User: A methionine in a target loop lies against both helices of this 78-residue minibinder. The target is the GST N-terminal domain of tetrachloro-P-hydroquinone reductive dehalogenase from Sphingobium chlorophenolicum.

Target: PEVSLYNYTMSICSMKTRLAMEEFGVDYDDKQVDIGFALENFEPDYVRLNEKAVVPTLVVGDRVVTNSYNIVLEAAKLGKVGI

Starting binder: MSEEEAAFELARSRRKSRDLERQFRIEHRFLKELARESPRLRRAAEREAPRLEKAFRHTSALLGRKIERLERQIEELQ

Predicted complex (target, then binder):
Amino acid sequence: PEVSLYNYTMSICSMKTRLAMEEFGVDYDDKQVDIGFALENFEPDYVRLNEKAVVPTLVVGDRVVTNSYNIVLEAAKLGKVGI
Amino acid sequence: MSEEEAAFELARSRRKSRDLERQFRIEHRFLKELARESPRLRRAAEREAPRLEKAFRHTSALLGRKIERLERQIEELQ
């Protein structure tokens, strides 16, 4: 399935999830959400994806995983399967 | 935009700029600590550091231009 990570470069939680995805060898689409200036996290389409309007959010096919801790766990699972 | 509205937005933009600097320092320190843990984590930190620095410079520039614009608007309203 398609794997997308909605994240922002200047977000510590995002950075941790990007590092986890890379370490587990998970190929993903890096979808930048500017929470620093443009405030894209408050756009309706993003809020529908993550009701707390925060990053990161991981999307795996039809599944949405919010919370950076759970995203790291998911990355580990995806790396195990997708290797 | 009224002077009061511009002053409010200027204060907010200045706070955002200070918060951005703090976030940069936090993330930069985190990468330095990662680099000490192992050669593998050092390589990961070295890949992330330029992304962090570029994002900081870019966003700082945008906030700086906005702050300058608001300062001029307030000056012109006086």

What surrounds that methionine?

Expert: Target M10 touches binder L20, F24 and E27 in helix 1, and L52, A55 and F56 in helix 2. All structures and mutation effects here come from computation, not experiment.

User: Taking the starting binder as the baseline, does binding get worse or better with L34E, A44V and R51L?

Expert: Worse, most likely. Binder L34 in helix 1 and A44 in helix 2 only graze target L19, while R51 forms a salt bridge with target D30, close to the like charge of target R18. Leucine cannot keep that bridge, but the variant has no reliable placement, so the cause is uncertain.

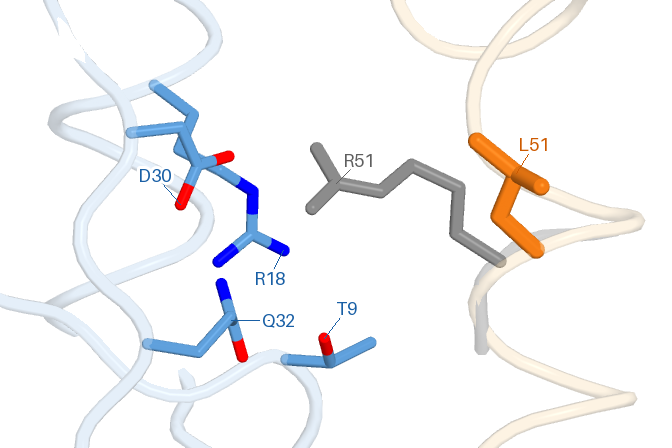
R51L laid onto the baseline pose near target R18 and D30, with the old side chain gray, the new one orange and target residues blue. In every panel, a dashed line is a polar contact in that particular model; the text goes by what most predictions agree on, which may be fewer bonds.

User: Does F24L weaken binding?

Expert: No, it is predicted to strengthen it. Both side chains rest against target M10 from helix 1. The smaller leucine may fit more comfortably here, though the contacts show no difference. This variant becomes the baseline.

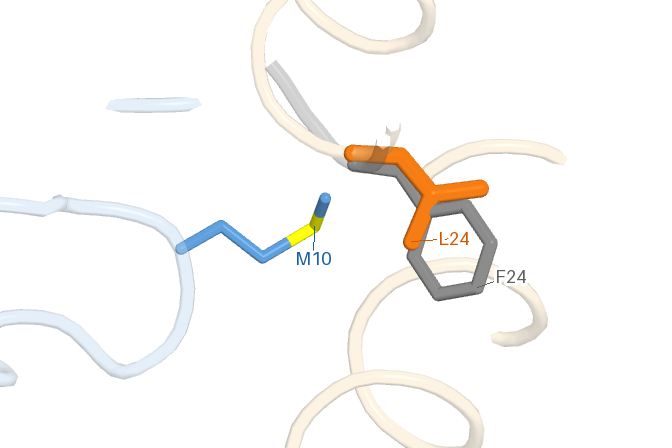
F24L beside target M10.

User: Say what R40H with E48Q does to the interaction.

Expert: It loosens the predicted interaction. Helix 2 loses the salt bridges from R40 to target E23 and from E48 to target R18. Q48 hydrogen-bonds to target R18 and E22, but neutral contacts may be a poor substitute for paired charges.

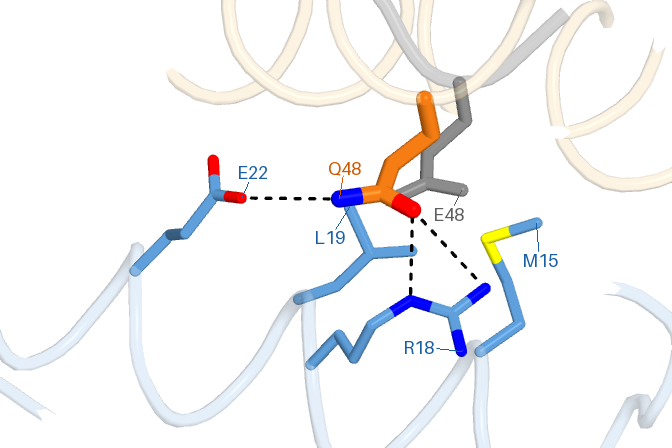
E48Q among target M15, R18, L19 and E22.

User: Is binding worse or better with Q23M and E48Q?

Expert: Much worse, most likely. In the baseline, Q23 in helix 1 touches target M10 and binder E48 pairs with target R18. Removing that charge again is a plausible cause, but no dependable pose emerges to show it.

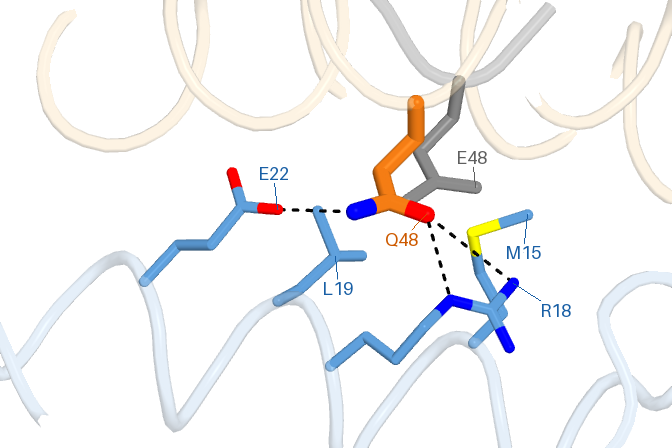
E48Q with target M15, R18, L19 and E22.

User: Do K16L, E48Q and L62R weaken binding?

Expert: Yes, sharply, in the prediction. Baseline K16 in helix 1 lies against target L39, and L62 in helix 2 against target F37. Both change along with the acid facing target R18, and the variant cannot be placed with confidence.

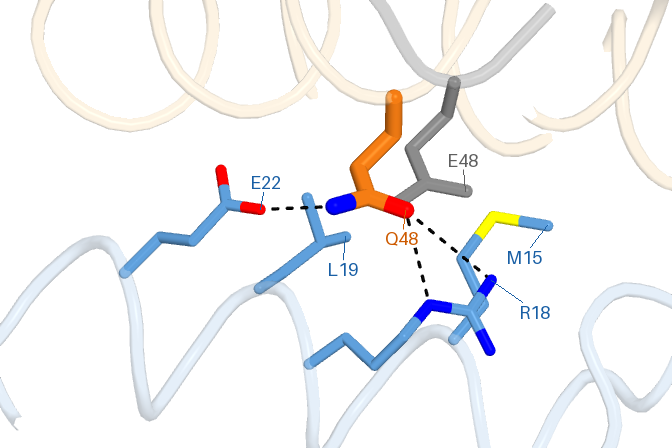
E48Q near target M15, R18, L19 and E22.

User: What does L62R alone do to the interaction?

Expert: It is expected to loosen it. The arginine still touches target F37 and adds a salt bridge to target D34. Leucine's nonpolar fit against the ring is apparently worth more than the added charge pair.

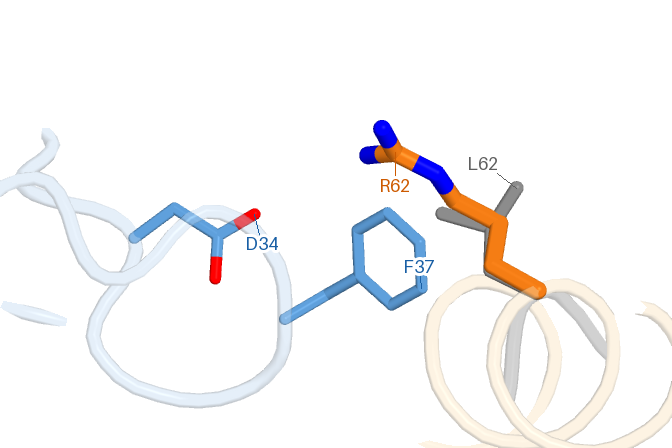
L62R beside target D34 and F37.

User: Does binding get worse or better with K16E, L24R and E27P?

Expert: Far worse, most likely, with no trustworthy pose. Baseline E27 hydrogen-bonds to the backbone of target S11 and I12. Proline cannot do that and may distort helix 1, while L24R puts a charge by target M10 and K16E reverses one by target L39. Any of these could contribute.

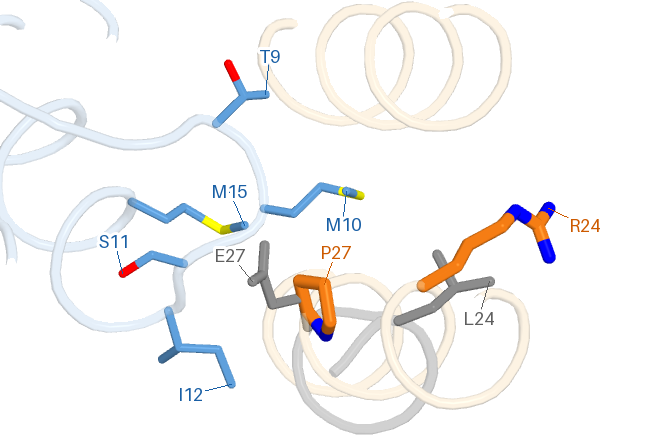
E27P and L24R near target M10, S11, I12 and M15.

User: Does E27T weaken binding?

Expert: Yes, it is predicted to. Threonine keeps contact with target I12 and M15 but loses the glutamate's backbone hydrogen bonds, probably because it is shorter. Binder Q23 gains a hydrogen bond to the target M10 backbone, seemingly too little to compensate.

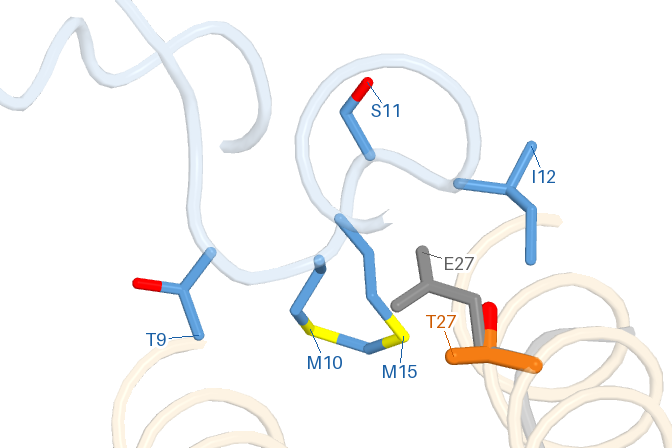
E27T beside target M10, S11, I12 and M15.

User: Say what E48M, F56W and L63F do to the interaction.

Expert: They loosen the modelled interaction, and the binder sits differently. Along helix 2, position 48 trades its bridge to target R18 for packing against target K16, L19 and A20. Position 56 moves from target M10 to I12, and position 63 leaves target F37. The shift obscures each mutation's own effect.

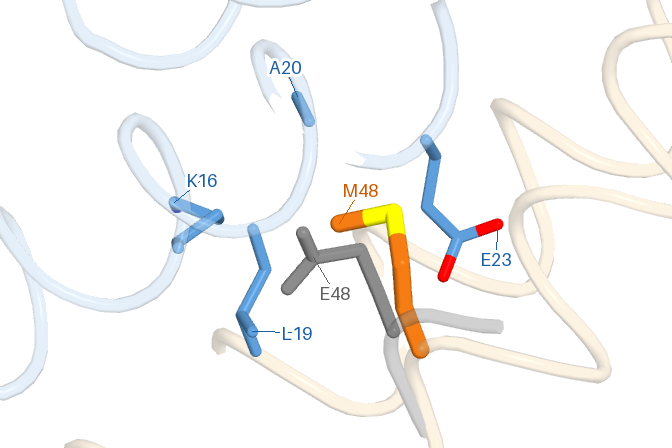
E48M near target K16, L19, A20 and E23, with the old binder laid onto the new pose.

User: Is binding worse or better with R12A?

Expert: Most likely neither. R12 in helix 1 only brushes target L39, and alanine makes no lasting contact, so there seems little to lose. The baseline still carries just F24L.

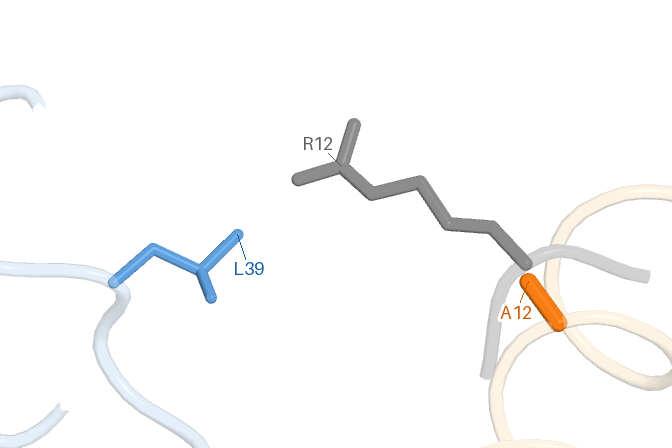
R12A beside target L39.

User: Do L24F, E27T and L63F weaken binding?

Expert: No, together they are predicted to strengthen it. The restored F24 touches target M10, T27 touches target I12 and M15, and F63 reaches target G36 as well as F37. Binder Q23 gains a hydrogen bond to the target M10 backbone, while position 27 loses its backbone bonds and binder T59 its bond to target Y8.

F24 and T27 each fare worse in single comparisons, so the new ring at 63 may be helping, or the mutations may depend on one another. All three enter the baseline.

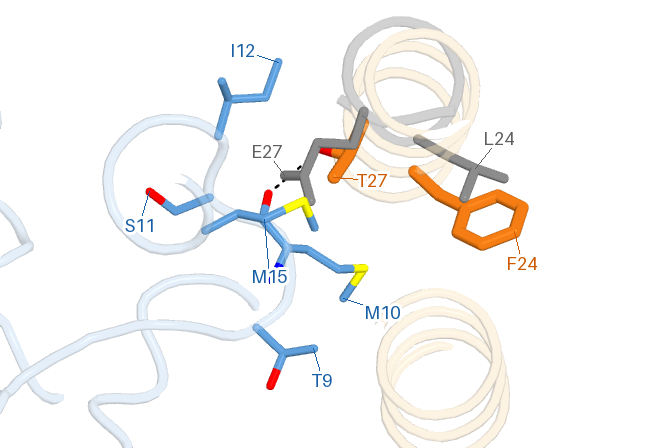
E27T and L24F near target M10, S11, I12 and M15.

User: What do L20Y and A55I do to the interaction?

Expert: They tighten it, according to the prediction. In helix 1, Y20 keeps leucine's contact with target M10, adds target Y8 and G36, and hydrogen-bonds to that tyrosine. In helix 2, I55 covers target Y8 and T9, where alanine reaches only T9. The larger side chains plausibly fill space around this loop, although binder F56 leaves target M10 and Q23 loses its backbone bond. Both mutations join the baseline.

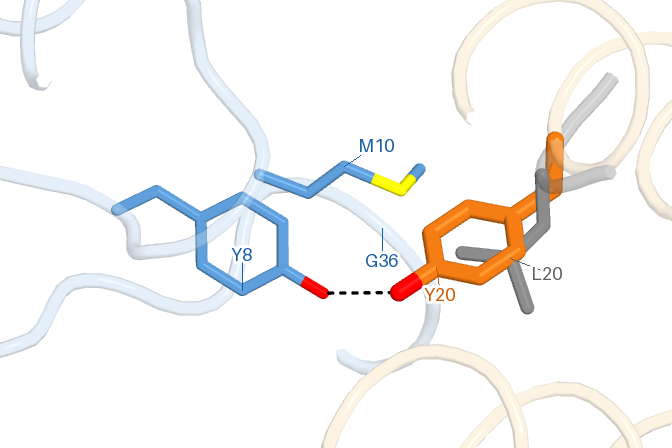
L20Y beside target Y8, M10 and G36.

User: Does binding get worse or better with L31P, L62R and F63W?

Expert: Worse, most likely. Position 31 still touches target M15, and 62 and 63 stay on target F37. R62 adds a bridge to target D34, and W63 a hydrogen bond to the target G36 backbone. These gains do not explain the decline, but proline may strain helix 1, and L62R is also unfavorable alone.

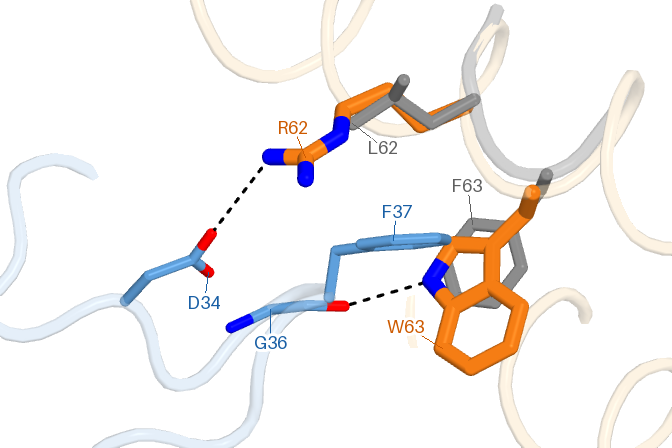
F63W and L62R near target D34, G36 and F37.

User: Do E48Q, F56Y and T59S weaken binding?

Expert: Yes, the predicted loss is large. In helix 2, Y56 gains contact with target M10, and S59, like the threonine, only skims the target. Q48 replaces the salt bridge to target R18 with hydrogen bonds to target R18 and E22. The missing charge is the recurring suspect, though it is not isolated.

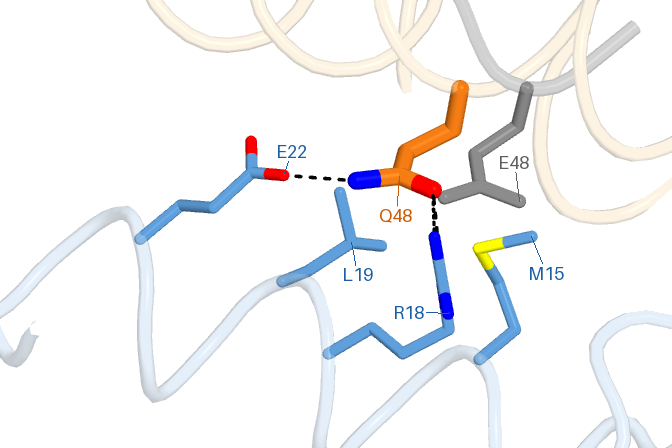
E48Q alongside target M15, R18, L19 and E22.

User: Say what A44R, E48D and I55A do to the interaction.

Expert: They are expected to loosen it greatly, and no convincing pose remains. Aspartate keeps the charge but may fall short of target R18, arginine may crowd target L19, and alanine probably gives up isoleucine's contact with target Y8.

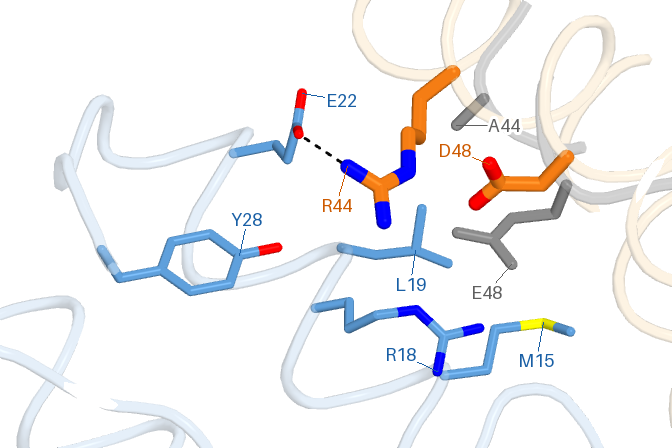
A44R and E48D near target M15, R18, L19, E22 and Y28.

User: Is binding worse or better with D19R and Y20T?

Expert: Most likely neither. Position 19 in helix 1 has no steady partner either way. T20 loses the hydrogen bond to target Y8 and only grazes target M10 and G36, while binder T27 picks up target S11. The tyrosine may matter less than its contacts suggest. The baseline stays.

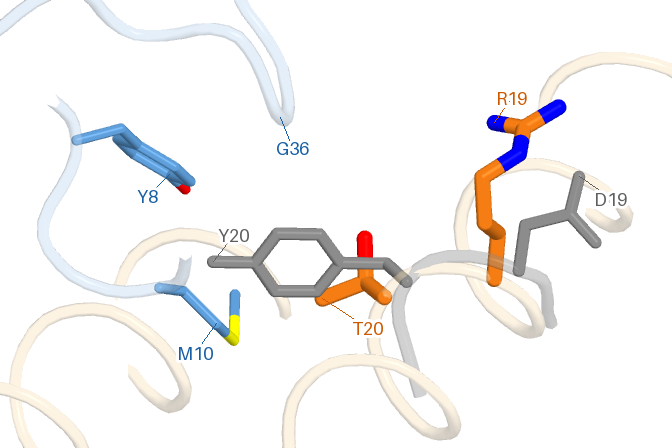
Y20T and D19R near target Y8, M10 and G36.

User: Does Y20T with Q23M weaken binding?

Expert: No, predicted binding looks unaffected. T20 again gives up most of the tyrosine's contacts, M23 lies against target M10 as glutamine does, and binder I26 gains contact with target I12. Neither mutation is kept.

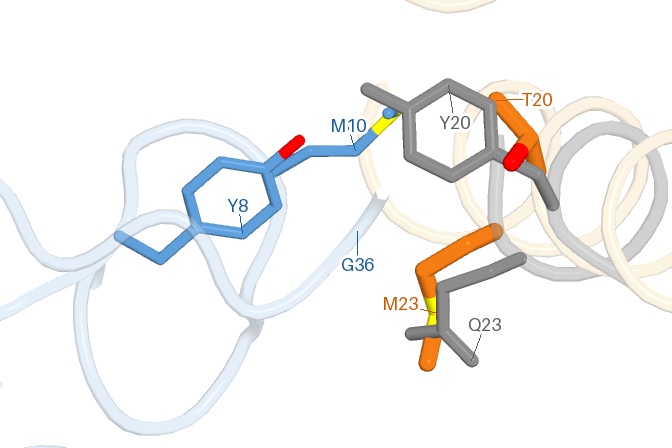
Y20T and Q23M near target Y8, M10 and G36.

User: Which design comes out best overall?

Expert: The one carrying L20Y, E27T, A55I and L63F, with its original F24 restored. It is predicted to bind far better than the starting binder, and its interface is modelled with confidence.

Final binder: MSEEEAAFELARSRRKSRDYERQFRITHRFLKELARESPRLRRAAEREAPRLEKIFRHTSALFGRKIERLERQIEELQ

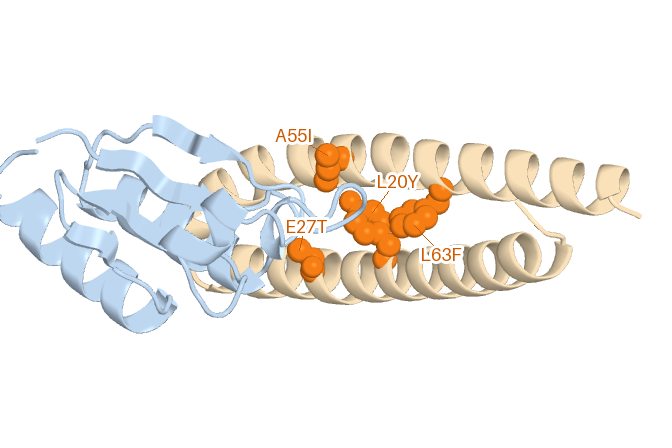
The final complex, with the target pale blue, the binder pale orange and side chains that differ from the start as orange spheres.

User: What does this target want from a binder?

Expert: The predictions favor largely nonpolar cover for target M10, I12 and M15, supplied by binder F24, T27, F30, L31 and L52, with Q23 alongside. T27 is favored only in combination. They also favor Y20 with I55 around target Y8 and T9, although the tyrosine appears replaceable, and hydrophobic L62 and F63 against target F37.

Charged target residues appear to want opposite charges on helix 2: binder R40 for target E23, R47 for target E22, R51 for target D30, and E48 for target R18. Every variant that replaces E48 fares worse, though each carries other mutations too. The predictions argue for keeping that glutamate, avoiding arginine at 62 and, less directly, keeping proline out of helix 1.